The target is an S-adenosyl methyltransferase from Actinomycetes.

Target sequence: MLDFDRPVAVLAVALLHFLPDTARPIETIARLRNSLASGSYLAISHAGNEGPPDQMAAALELYRRTPTPMVLRSRTEIAAFLAGFELVEPGLVYLSQWRPDPDDIVEVRDFDGYVGIGRVAR

Starting binder: RRIKSYEITFDPKRNILRLIIYLDDGSAVIVLSAYNDLLDPDLTPEELFEILFDFAVKAASKFFGFDFDQ

Predicted complex (target, then binder):
């Protein structure tokens, strides 16, 4: 089915912030990293914990009664998911800062969450 | 690279939606997303599929060097 001897691009978009630390998501990603061929990628997005308090509280409340409540993480905690990968420029940044179109006015919006891409380099 | 096939599955107990796009050279693009982030109550399954498929193709092409001749 999947051939892990060939490059795979894995996009875990708005996923990891629904996995609590008790689910050991960093270990799961490390096992994935070890199985990926050279030239593979992992792209993630994750809610940060640095936004305006009432917007953060509203986001948490939206998912509170779902089977997978939301977990906010710091930039440092989010970066840990990409440990062992080669970070693709511009690294782990807010969504609005990820390679914006040249003609767009870019505002830093700390409530958008972080995005980052790691490459398996060998 | 050309798209050979795809599959979409979801696990409602875990709220994880998985789209796999298989390419003709044996490489693949996998999108994993929480069900709740991509499902507006007003979205149809077809609209959700289109959003995920388009995102996967654009991201793979733009950021990972996978070229899709569509």
């Amino acid at each position: 089915m999947l051939d892990f001897d060939r490059p795979v691009a894995v996009l875990a978009v708005a996923l990891l912030h629904f996995l609590p630390d008790t689910a050991r998501p960093i270990e799961t990603i490390a096992r994935l990293r070890n199985s990926l061929a050279s030239g593979s990628y992992l792209a993630i997005s994750h809610a940060g914990n640095e936004g305006p308090p009432d917007q953060m509280a509203a986001a948490l409340e939206l998912y509170r009664r779902t089977p997978t409540p939301m977990v906010l993480r710091s930039r440092t905690e989010i970066a840990a998911f990409l440990a062992g990968f080669e970070l693709v420029e511009p690294g782990l940044v807010y969504l609005s800062q990820w390679r914006p179109d040249p003609d767009d006015i870019v505002e830093v919006r700390d409530f958008d969450g972080y995005v980052g891409i790691g490459r398996v380099a060998r | 690279r050309r798209i050979k096939s795809y599959e979409i599955t979801f696990d409602p107990k875990r709220n994880i939606l998985r789209l796999i796009i298989y390419l003709d050279d044996g490489s693949a693009v996998i999108v994993l997303s929480a069900y709740n982030d991509l499902l507006d109550p007003d979205l149809t399954p077809e609209e959700l599929f289109e959003i995920l498929f388009d995102f996967a193709v654009k991201a793979a092409s733009k950021f990972f060097g996978f070229d899709f001749d569509q």

All structures and binding outcomes described here are predicted by computer, and none has been measured.

## Val29Ala and Ile30Leu

On the binder's third strand, Val29 grazes target Ala9 and Leu11, while Ile30 hydrogen-bonds to their backbone and rests against target Leu2, Val8 and Val10. What happens with Val29Ala and Ile30Leu?

The variant comes out behind in the prediction, so the starting binder remains the current lead. The backbone bonds survive and Ala29 still grazes the target, but Leu30 loses target Val8. Either swap could be responsible.

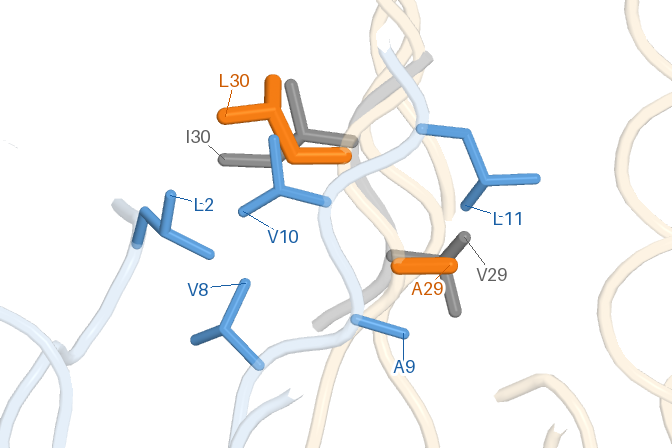
Ile30Leu and Val29Ala near target Leu2 and Val8 to Leu11, with old side chains gray, new ones orange and target residues blue. Here and below, any dashes link polar atoms that lie close in one sampled model; a bond that most other predictions lack is treated as absent in the text.

## Leu32Met and Phe63Tyr

Binder Leu32 touches target Leu15 and pairs with the backbone of target Leu11 and Val13. Phe63, on the binder's second helix, meets target Trp98, Arg99 and Ile117. Do Leu32Met and Phe63Tyr make a difference?

Predicted binding is essentially unchanged, and neither swap is kept. Met32 reproduces leucine's contacts, while Tyr63 retains only target Arg99. Gains elsewhere, including a salt bridge from binder Lys62 to target Asp101, may compensate.

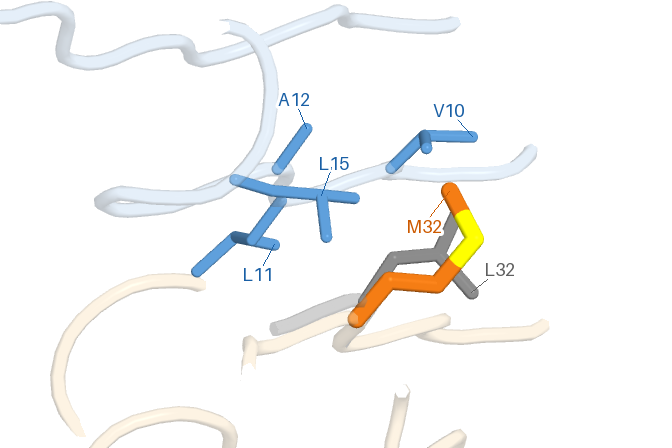
Leu32Met beside target Val10, Leu11, Ala12 and Leu15.

## Val29Asn and Ile30Val

Binder Val29 and Ile30 run alongside the target strand around Ala9 and Leu11. How do Val29Asn and Ile30Val fare?

The modelled interface deteriorates sharply, and the binder can no longer be placed reliably. Asparagine is the likelier culprit, being polar and less suited to a strand than valine.

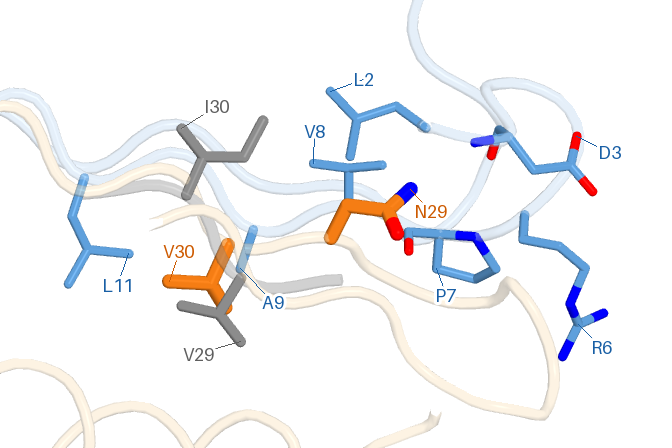
Ile30Val and Val29Asn, overlaid on the lead's pose, near target Leu2, Val8, Ala9 and Leu11.

## Lys13Ile, Ala28Leu and Leu32Trp

In the binder, Lys13 has no lasting target contact, Ala28 bonds to the backbone of target Pro7 and Ala9, and Leu32 touches target Leu15. What follows from Lys13Ile, Ala28Leu and Leu32Trp?

Predicted binding is reduced. Leu28 reaches target Val8 and Trp32 adds target Val10, but the bond to target Pro7 disappears and binder Tyr22 leaves target Met1 and Leu2. The extra bulk may disturb the strand pairing.

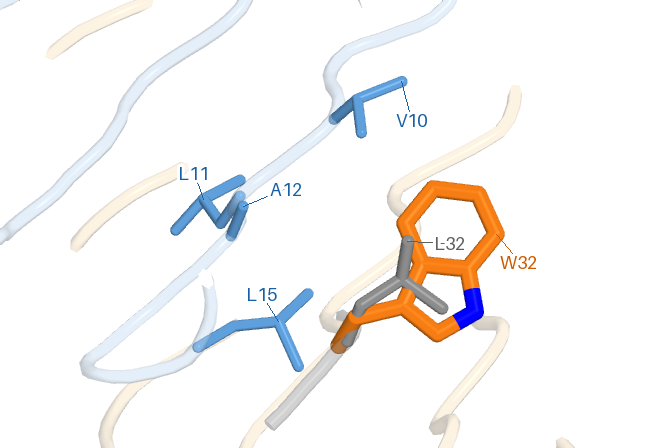
Leu32Trp with target Val10, Leu11, Ala12 and Leu15.

## Phe63Asp and Phe64Leu

Binder Phe63 lies against target Trp98, Arg99 and Ile117, and its neighbour Phe64 against target Ala9, Leu11, Tyr41 and Ile117. What if Phe63Asp and Phe64Leu replace both rings?

The prediction is about level, and the lead stays. Asp63 only brushes the old partners, Leu64 keeps target Tyr41 and Ile117, and binder Leu32 loses its backbone bond to target Val13. The contacts do not explain this tolerance.

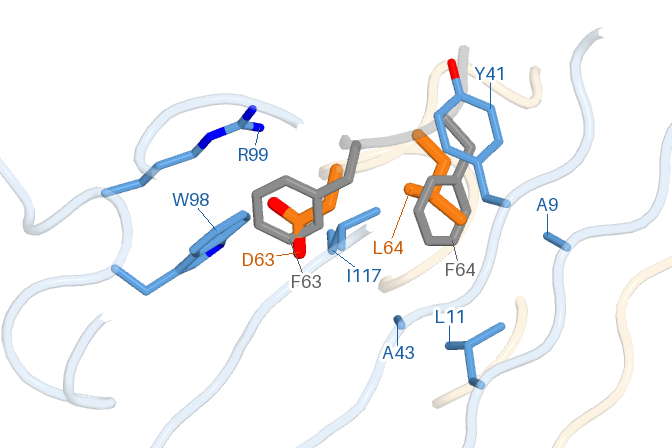
Phe64Leu and Phe63Asp among target Tyr41, Trp98, Arg99 and Ile117.

## Ala28Val, Ala56Ile and Lys62Tyr

Binder Ala28 pairs with target Pro7 and Ala9; on the binder's second helix, Ala56 has no steady partner and Lys62 skims target Arg99. Where do Ala28Val, Ala56Ile and Lys62Tyr leave the design?

It comes out far behind in the prediction, with no dependable bound arrangement. Branched side chains replacing alanines might crowd the interface or the binder's own core.

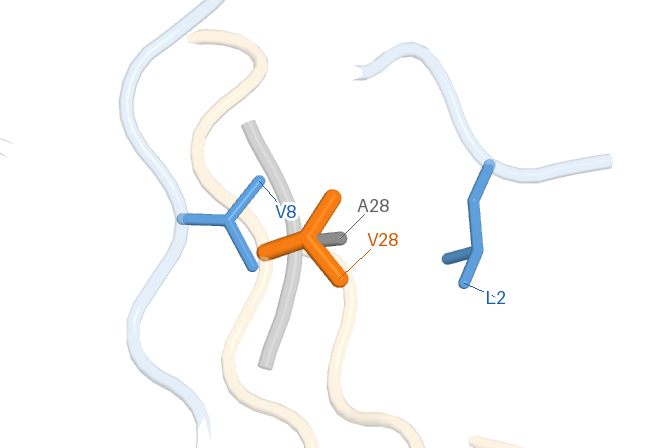
Ala28Val next to target Leu2 and Val8.

## Leu32Phe and Asn36Tyr

Binder Leu32 contacts target Leu15, and Asn36, on the binder's first helix, contacts target Tyr63. What do the aromatic swaps Leu32Phe and Asn36Tyr bring?

The modelled interface deteriorates. Phe32 keeps the backbone bonds and adds target Val10, but Tyr36 finds no steady contact, a loss that may outweigh the added packing.

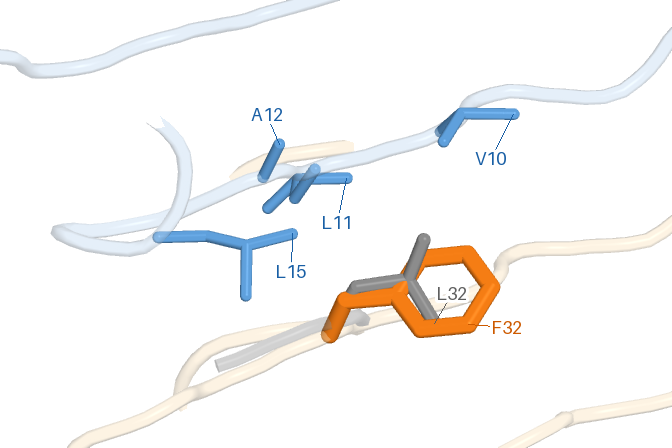
Leu32Phe alongside target Val10, Leu11, Ala12 and Leu15.

## Ile30Val and Asn36Asp

Binder Ile30 sits against target Leu2, Val8 and Val10, and binder Asn36 against target Tyr63. How does the prediction respond to Ile30Val and Asn36Asp?

It hardly moves, and the lead is retained. Val30 gives up target Val8, while Asp36 still meets target Tyr63. Valine thus seems acceptable at 30, which strengthens the earlier suspicion of Asn29.

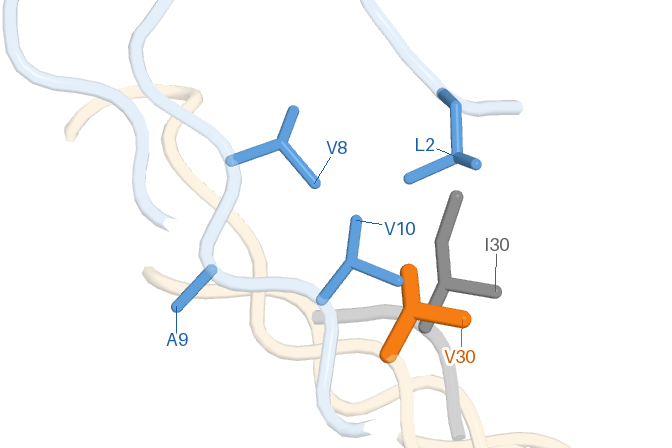
Ile30Val with target Leu2, Val8, Ala9 and Val10.

## Arg1Pro, Leu23Phe and Ala59Val

The binder's Arg1 and Leu23 make no steady target contact, and its Ala59 just reaches target Leu11. What comes of Arg1Pro, Leu23Phe and Ala59Val?

Predicted binding is about the same, so the variant is set aside. Binder Val59 and Val29 now both press on target Leu11, without evident benefit in this combination.

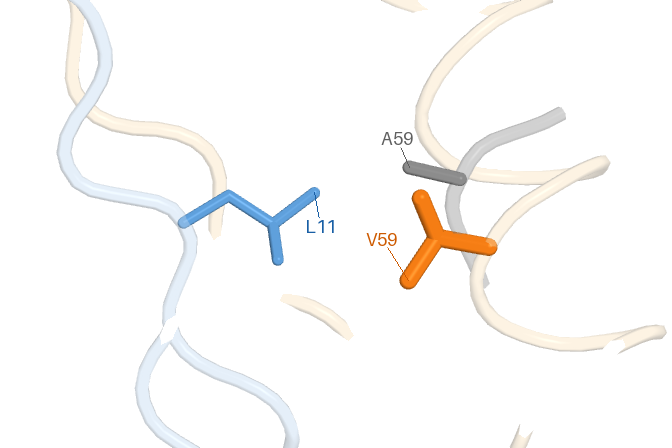
Ala59Val beside target Leu11.

## Tyr22Glu, Phe63Lys and Phe64Thr

Tyr22, on the binder's second strand, covers target Met1 and Leu2, while binder Phe63 and Phe64 cover the patch around target Ile117. What is the effect of Tyr22Glu, Phe63Lys and Phe64Thr?

Predicted binding is greatly reduced, and the binder's position becomes uncertain. Polar replacements probably remove too much hydrophobic surface from both regions at once.

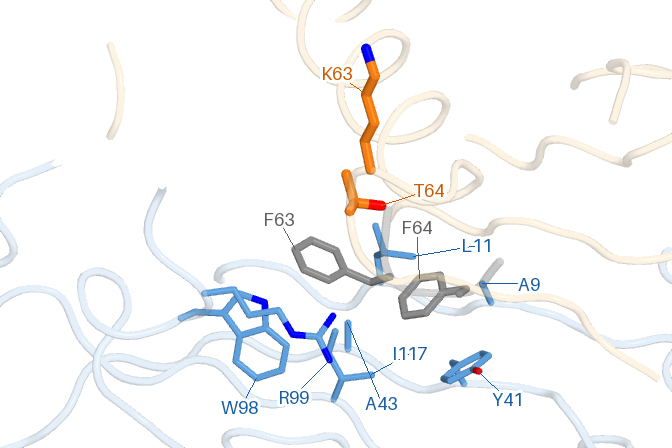
Phe64Thr and Phe63Lys, superimposed on the lead's pose, near target Tyr41, Trp98, Arg99 and Ile117.

## Ser27Ala and Phe64Leu

Binder Ser27 rests on target Pro7, and binder Phe64 on target Ala9, Leu11, Tyr41 and Ile117. Do Ser27Ala and Phe64Leu shift the balance?

The modelled interface holds roughly steady, and the lead stands. Ala27 only grazes target Arg6 and Pro7. Leu64 keeps target Ala9 and Tyr41, suggesting that this position can do without a ring.

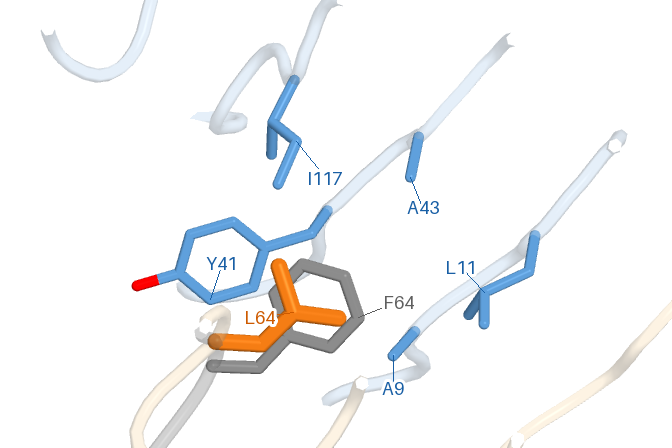
Phe64Leu among target Ala9, Leu11, Tyr41, Ala43 and Ile117.

## Tyr22Arg and Ala28Glu

Binder Tyr22 lies over target Met1 and Leu2, and binder Ala28 pairs with target Pro7 and Ala9. What happens when Tyr22Arg and Ala28Glu introduce charges?

This variant comes out behind in the prediction and lacks a trustworthy placement. Charged groups plausibly suit this largely nonpolar stretch poorly, since burying them costs their contact with water.

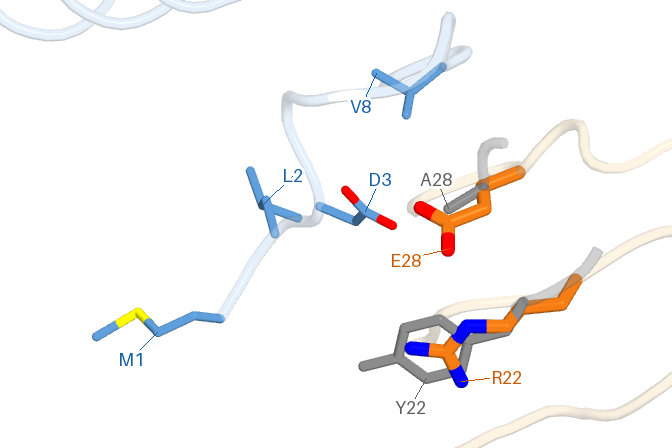
Ala28Glu and Tyr22Arg near target Met1, Leu2, Asp3 and Val8.

## Tyr22Leu, Asp25Thr and Gly26Met

Near binder Tyr22 and its target partners Met1 and Leu2, binder Asp25 forms a salt bridge with target Arg6, and binder Gly26 skims target Asp3 and Arg6. How do Tyr22Leu, Asp25Thr and Gly26Met play out?

The modelled interface deteriorates severely, leaving no clear binding position. Threonine cannot form the salt bridge, and replacing glycine may strain the turn into the third strand, though no swap is tested alone.

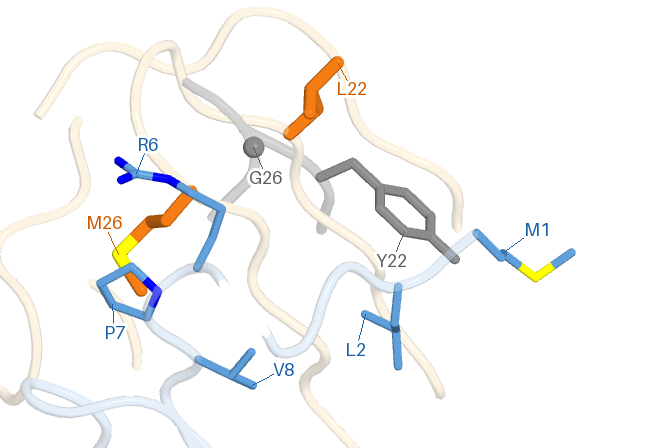
Gly26Met and Tyr22Leu, laid onto the lead's pose, near target Met1, Leu2 and Arg6.

## Ala59Val and Phe64Leu

Binder Ala59 lightly touches target Leu11, which binder Phe64 contacts along with target Ala9, Tyr41 and Ile117. What do Ala59Val and Phe64Leu do together?

Predicted binding is improved, and this variant becomes the current lead. Val59 settles on target Leu11 and Leu64 holds target Tyr41 and Ile117. Binder Lys62 gains a salt bridge to target Asp101, while binder Phe63 leaves target Ile117. Each swap has appeared in variants that changed little, so growing one side chain while shrinking the other may seat the helix better.

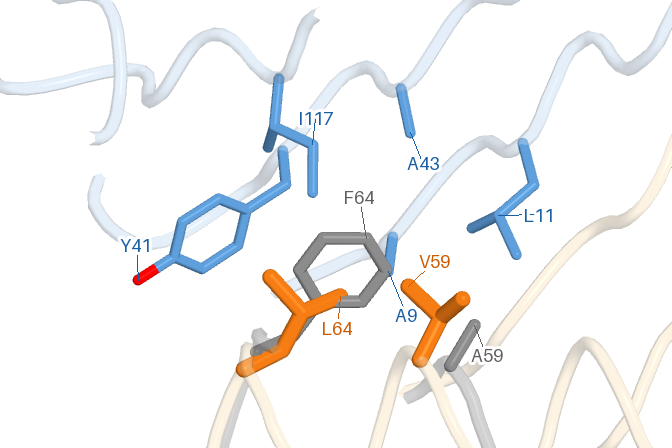
Phe64Leu and Ala59Val with target Ala9, Leu11, Tyr41 and Ile117.

## Ile30Val and Phe66Trp

Binder Ile30 meets target Leu2, Val8 and Val10, and Phe66, in a binder loop, brushes target Ala9. Where do Ile30Val and Phe66Trp take the design?

It comes out ahead in the prediction, and both swaps carry forward. Val30 loses target Val8, but Trp66 spreads across target Pro7, Val8, Ala9 and Tyr41. The larger ring probably supplies the gain, since Ile30Val brought no evident benefit before.

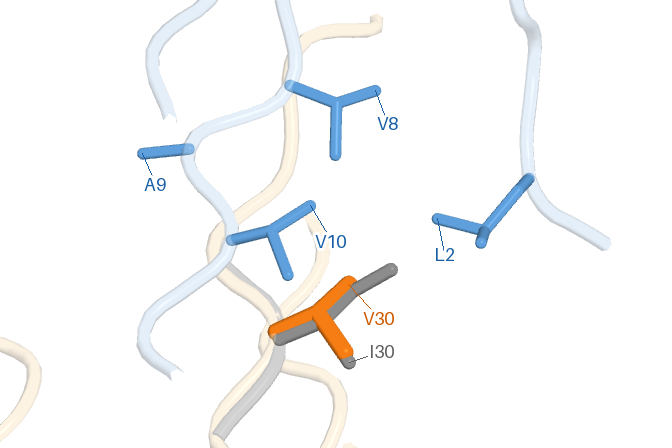
Ile30Val beside target Leu2, Val8, Ala9 and Val10.

## Asn15Arg, Val29Ile and Ala34Ser

On the binder's strands, Asn15 has no steady partner, Val29 now rests on target Leu11, and Ala34 touches target Phe18. What about Asn15Arg, Val29Ile and Ala34Ser?

The modelled interface improves, giving a new lead. Ile29 and Ser34 keep those partners, while Arg15 lies against target Pro67 and hydrogen-bonds to target Thr68. Binder Asn36 gains a hydrogen bond to target Thr66, and binder Leu32 adds target Val10 and Ala12. The added hold on the target's Thr66 to Thr68 loop may outweigh the losses, which include binder Asp25's salt bridge.

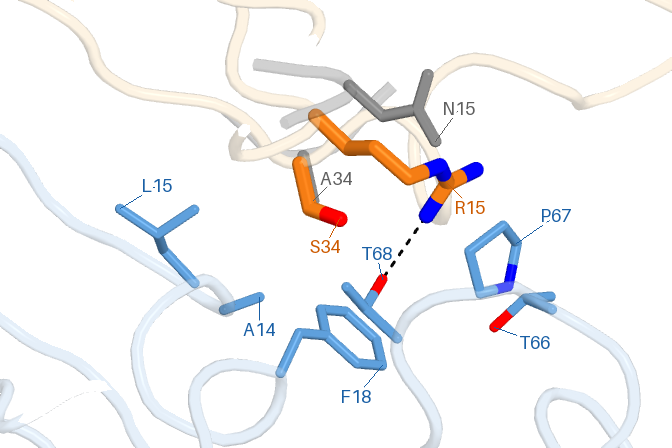
Ala34Ser and Asn15Arg near target Phe18, Thr66, Pro67 and Thr68.

## Asn36Asp and Asp37Asn

Binder Asn36 now touches target Phe18 and Tyr63 and hydrogen-bonds to target Thr66 and the Thr68 backbone; binder Asp37 grazes target Phe18. What if Asn36Asp and Asp37Asn exchange them?

Predicted binding is reduced, so the lead stays. Asp36 keeps target Phe18 and bonds to target Thr68, and Asn37 bonds to the backbone of target Ala14. However, Asp36 loses target Tyr63 and Thr66, and binder Arg15 loses its hydrogen bond. Aspartate was tolerated earlier, so asparagine's hydrogen-bond donor may matter only once this network exists.

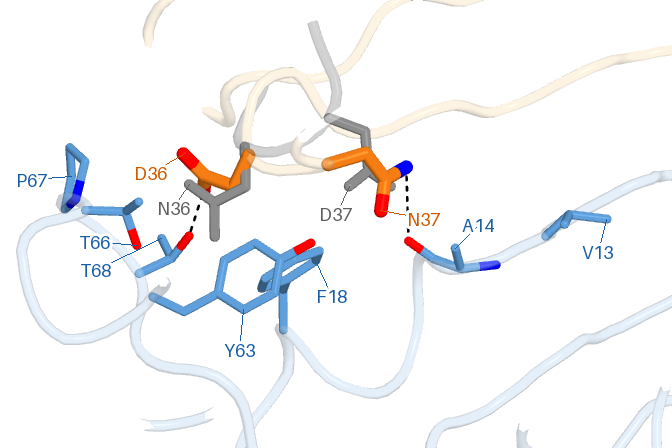
Asn36Asp and Asp37Asn among target Ala14, Phe18, Tyr63, Thr66 and Thr68.

## Phe63Gln and Leu64His

Binder Phe63 leans on target Trp98 and Arg99, and binder Leu64 on target Tyr41 and Ile117. How do Phe63Gln and Leu64His compare?

The variant falls far behind in the prediction and is dropped. Gln63 shifts to target Ile117, His64 only skims target Tyr41, Val88 and Arg119, and binder Ile29 loses target Leu11. As with threonine earlier, a polar residue at 64 seems a poor match for this hydrophobic patch.

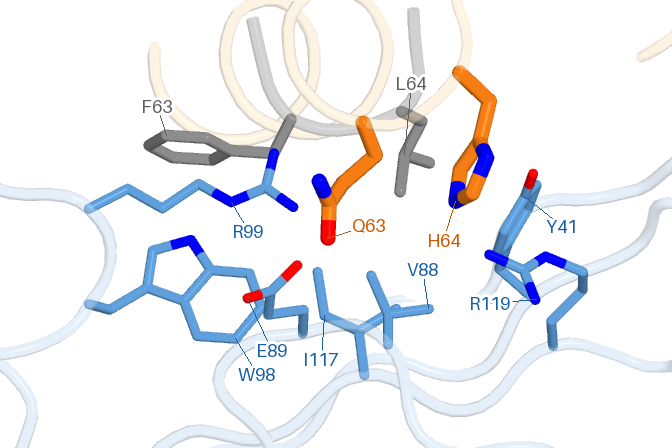
Phe63Gln and Leu64His near target Tyr41, Trp98, Arg99, Ile117 and Arg119.

## Ser27Ala and Phe63Asp

Binder Ser27 contacts target Pro7, and binder Phe63 contacts target Trp98 and Arg99. What results from Ser27Ala and Phe63Asp?

Predicted binding is improved, and both swaps are kept. Ala27 stays on target Pro7, while Asp63 hydrogen-bonds to target Trp98 and makes a salt bridge and a backbone hydrogen bond with target Arg99. These polar contacts likely explain the gain. Asp63 did not form them earlier, so they may depend on the intervening swaps.

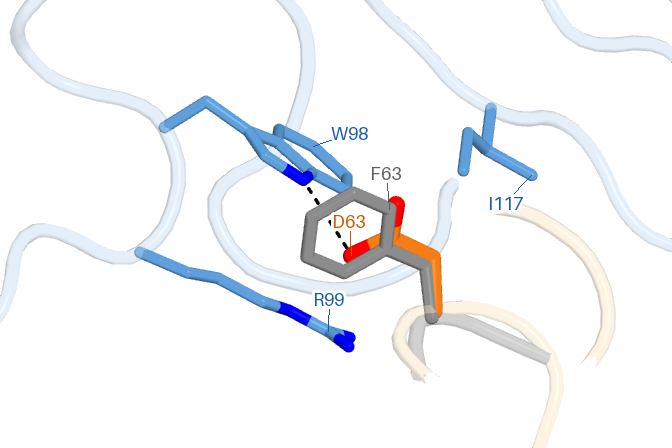
Phe63Asp with target Trp98, Arg99 and Ile117.

## What the predictions favor

This last variant is the best overall and comes out far ahead of the starting binder in the prediction, with a confidently modelled interface. It carries Asn15Arg, Ser27Ala, Val29Ile, Ile30Val, Ala34Ser, Ala59Val, Phe63Asp, Phe64Leu and Phe66Trp.

Final binder: RRIKSYEITFDPKRRILRLIIYLDDGAAIVVLSSYNDLLDPDLTPEELFEILFDFAVKVASKDLGWDFDQ

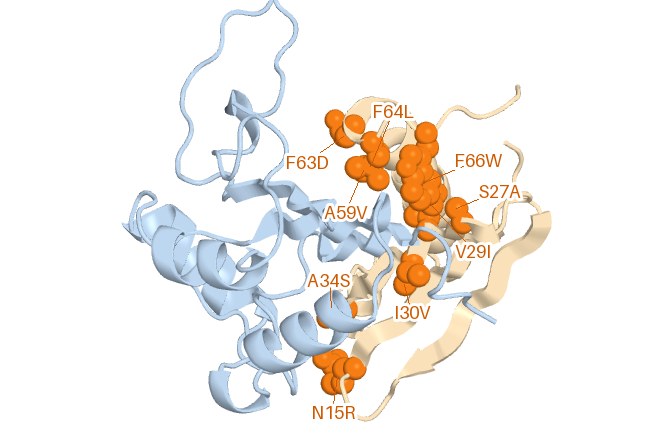
The final complex, with the target pale blue, the binder pale orange and side chains that differ from the start as orange spheres.

The predictions favor a binder strand whose positions 28, 30 and 32 pair with the target backbone from Pro7 to Leu11. Modest hydrophobic side chains suit it: alanine at 28, valine or isoleucine at 29 and 30, and leucine at 32. Around it, binder Tyr22 covers target Met1 and Leu2, binder Phe55 and Val59 meet target Leu11, binder Leu64 meets target Tyr41 and Ile117, and binder Trp66 lies on target Pro7 and Ala9.

Polar side chains are favored where they have specific partners: binder Arg15 and Asn36 at the target's Thr66 to Thr68 loop, and binder Asp63 at target Trp98 and Arg99.

Because the swaps come in groups, individual effects remain inferences. Still, the predictions argue against polar residues at binder positions 29 and 64, bulk or charge at 28, and aromatic rings at 32. They also disfavor replacing binder Tyr22, the Asp25 and Gly26 turn, or Asn36 once its hydrogen bonds have formed.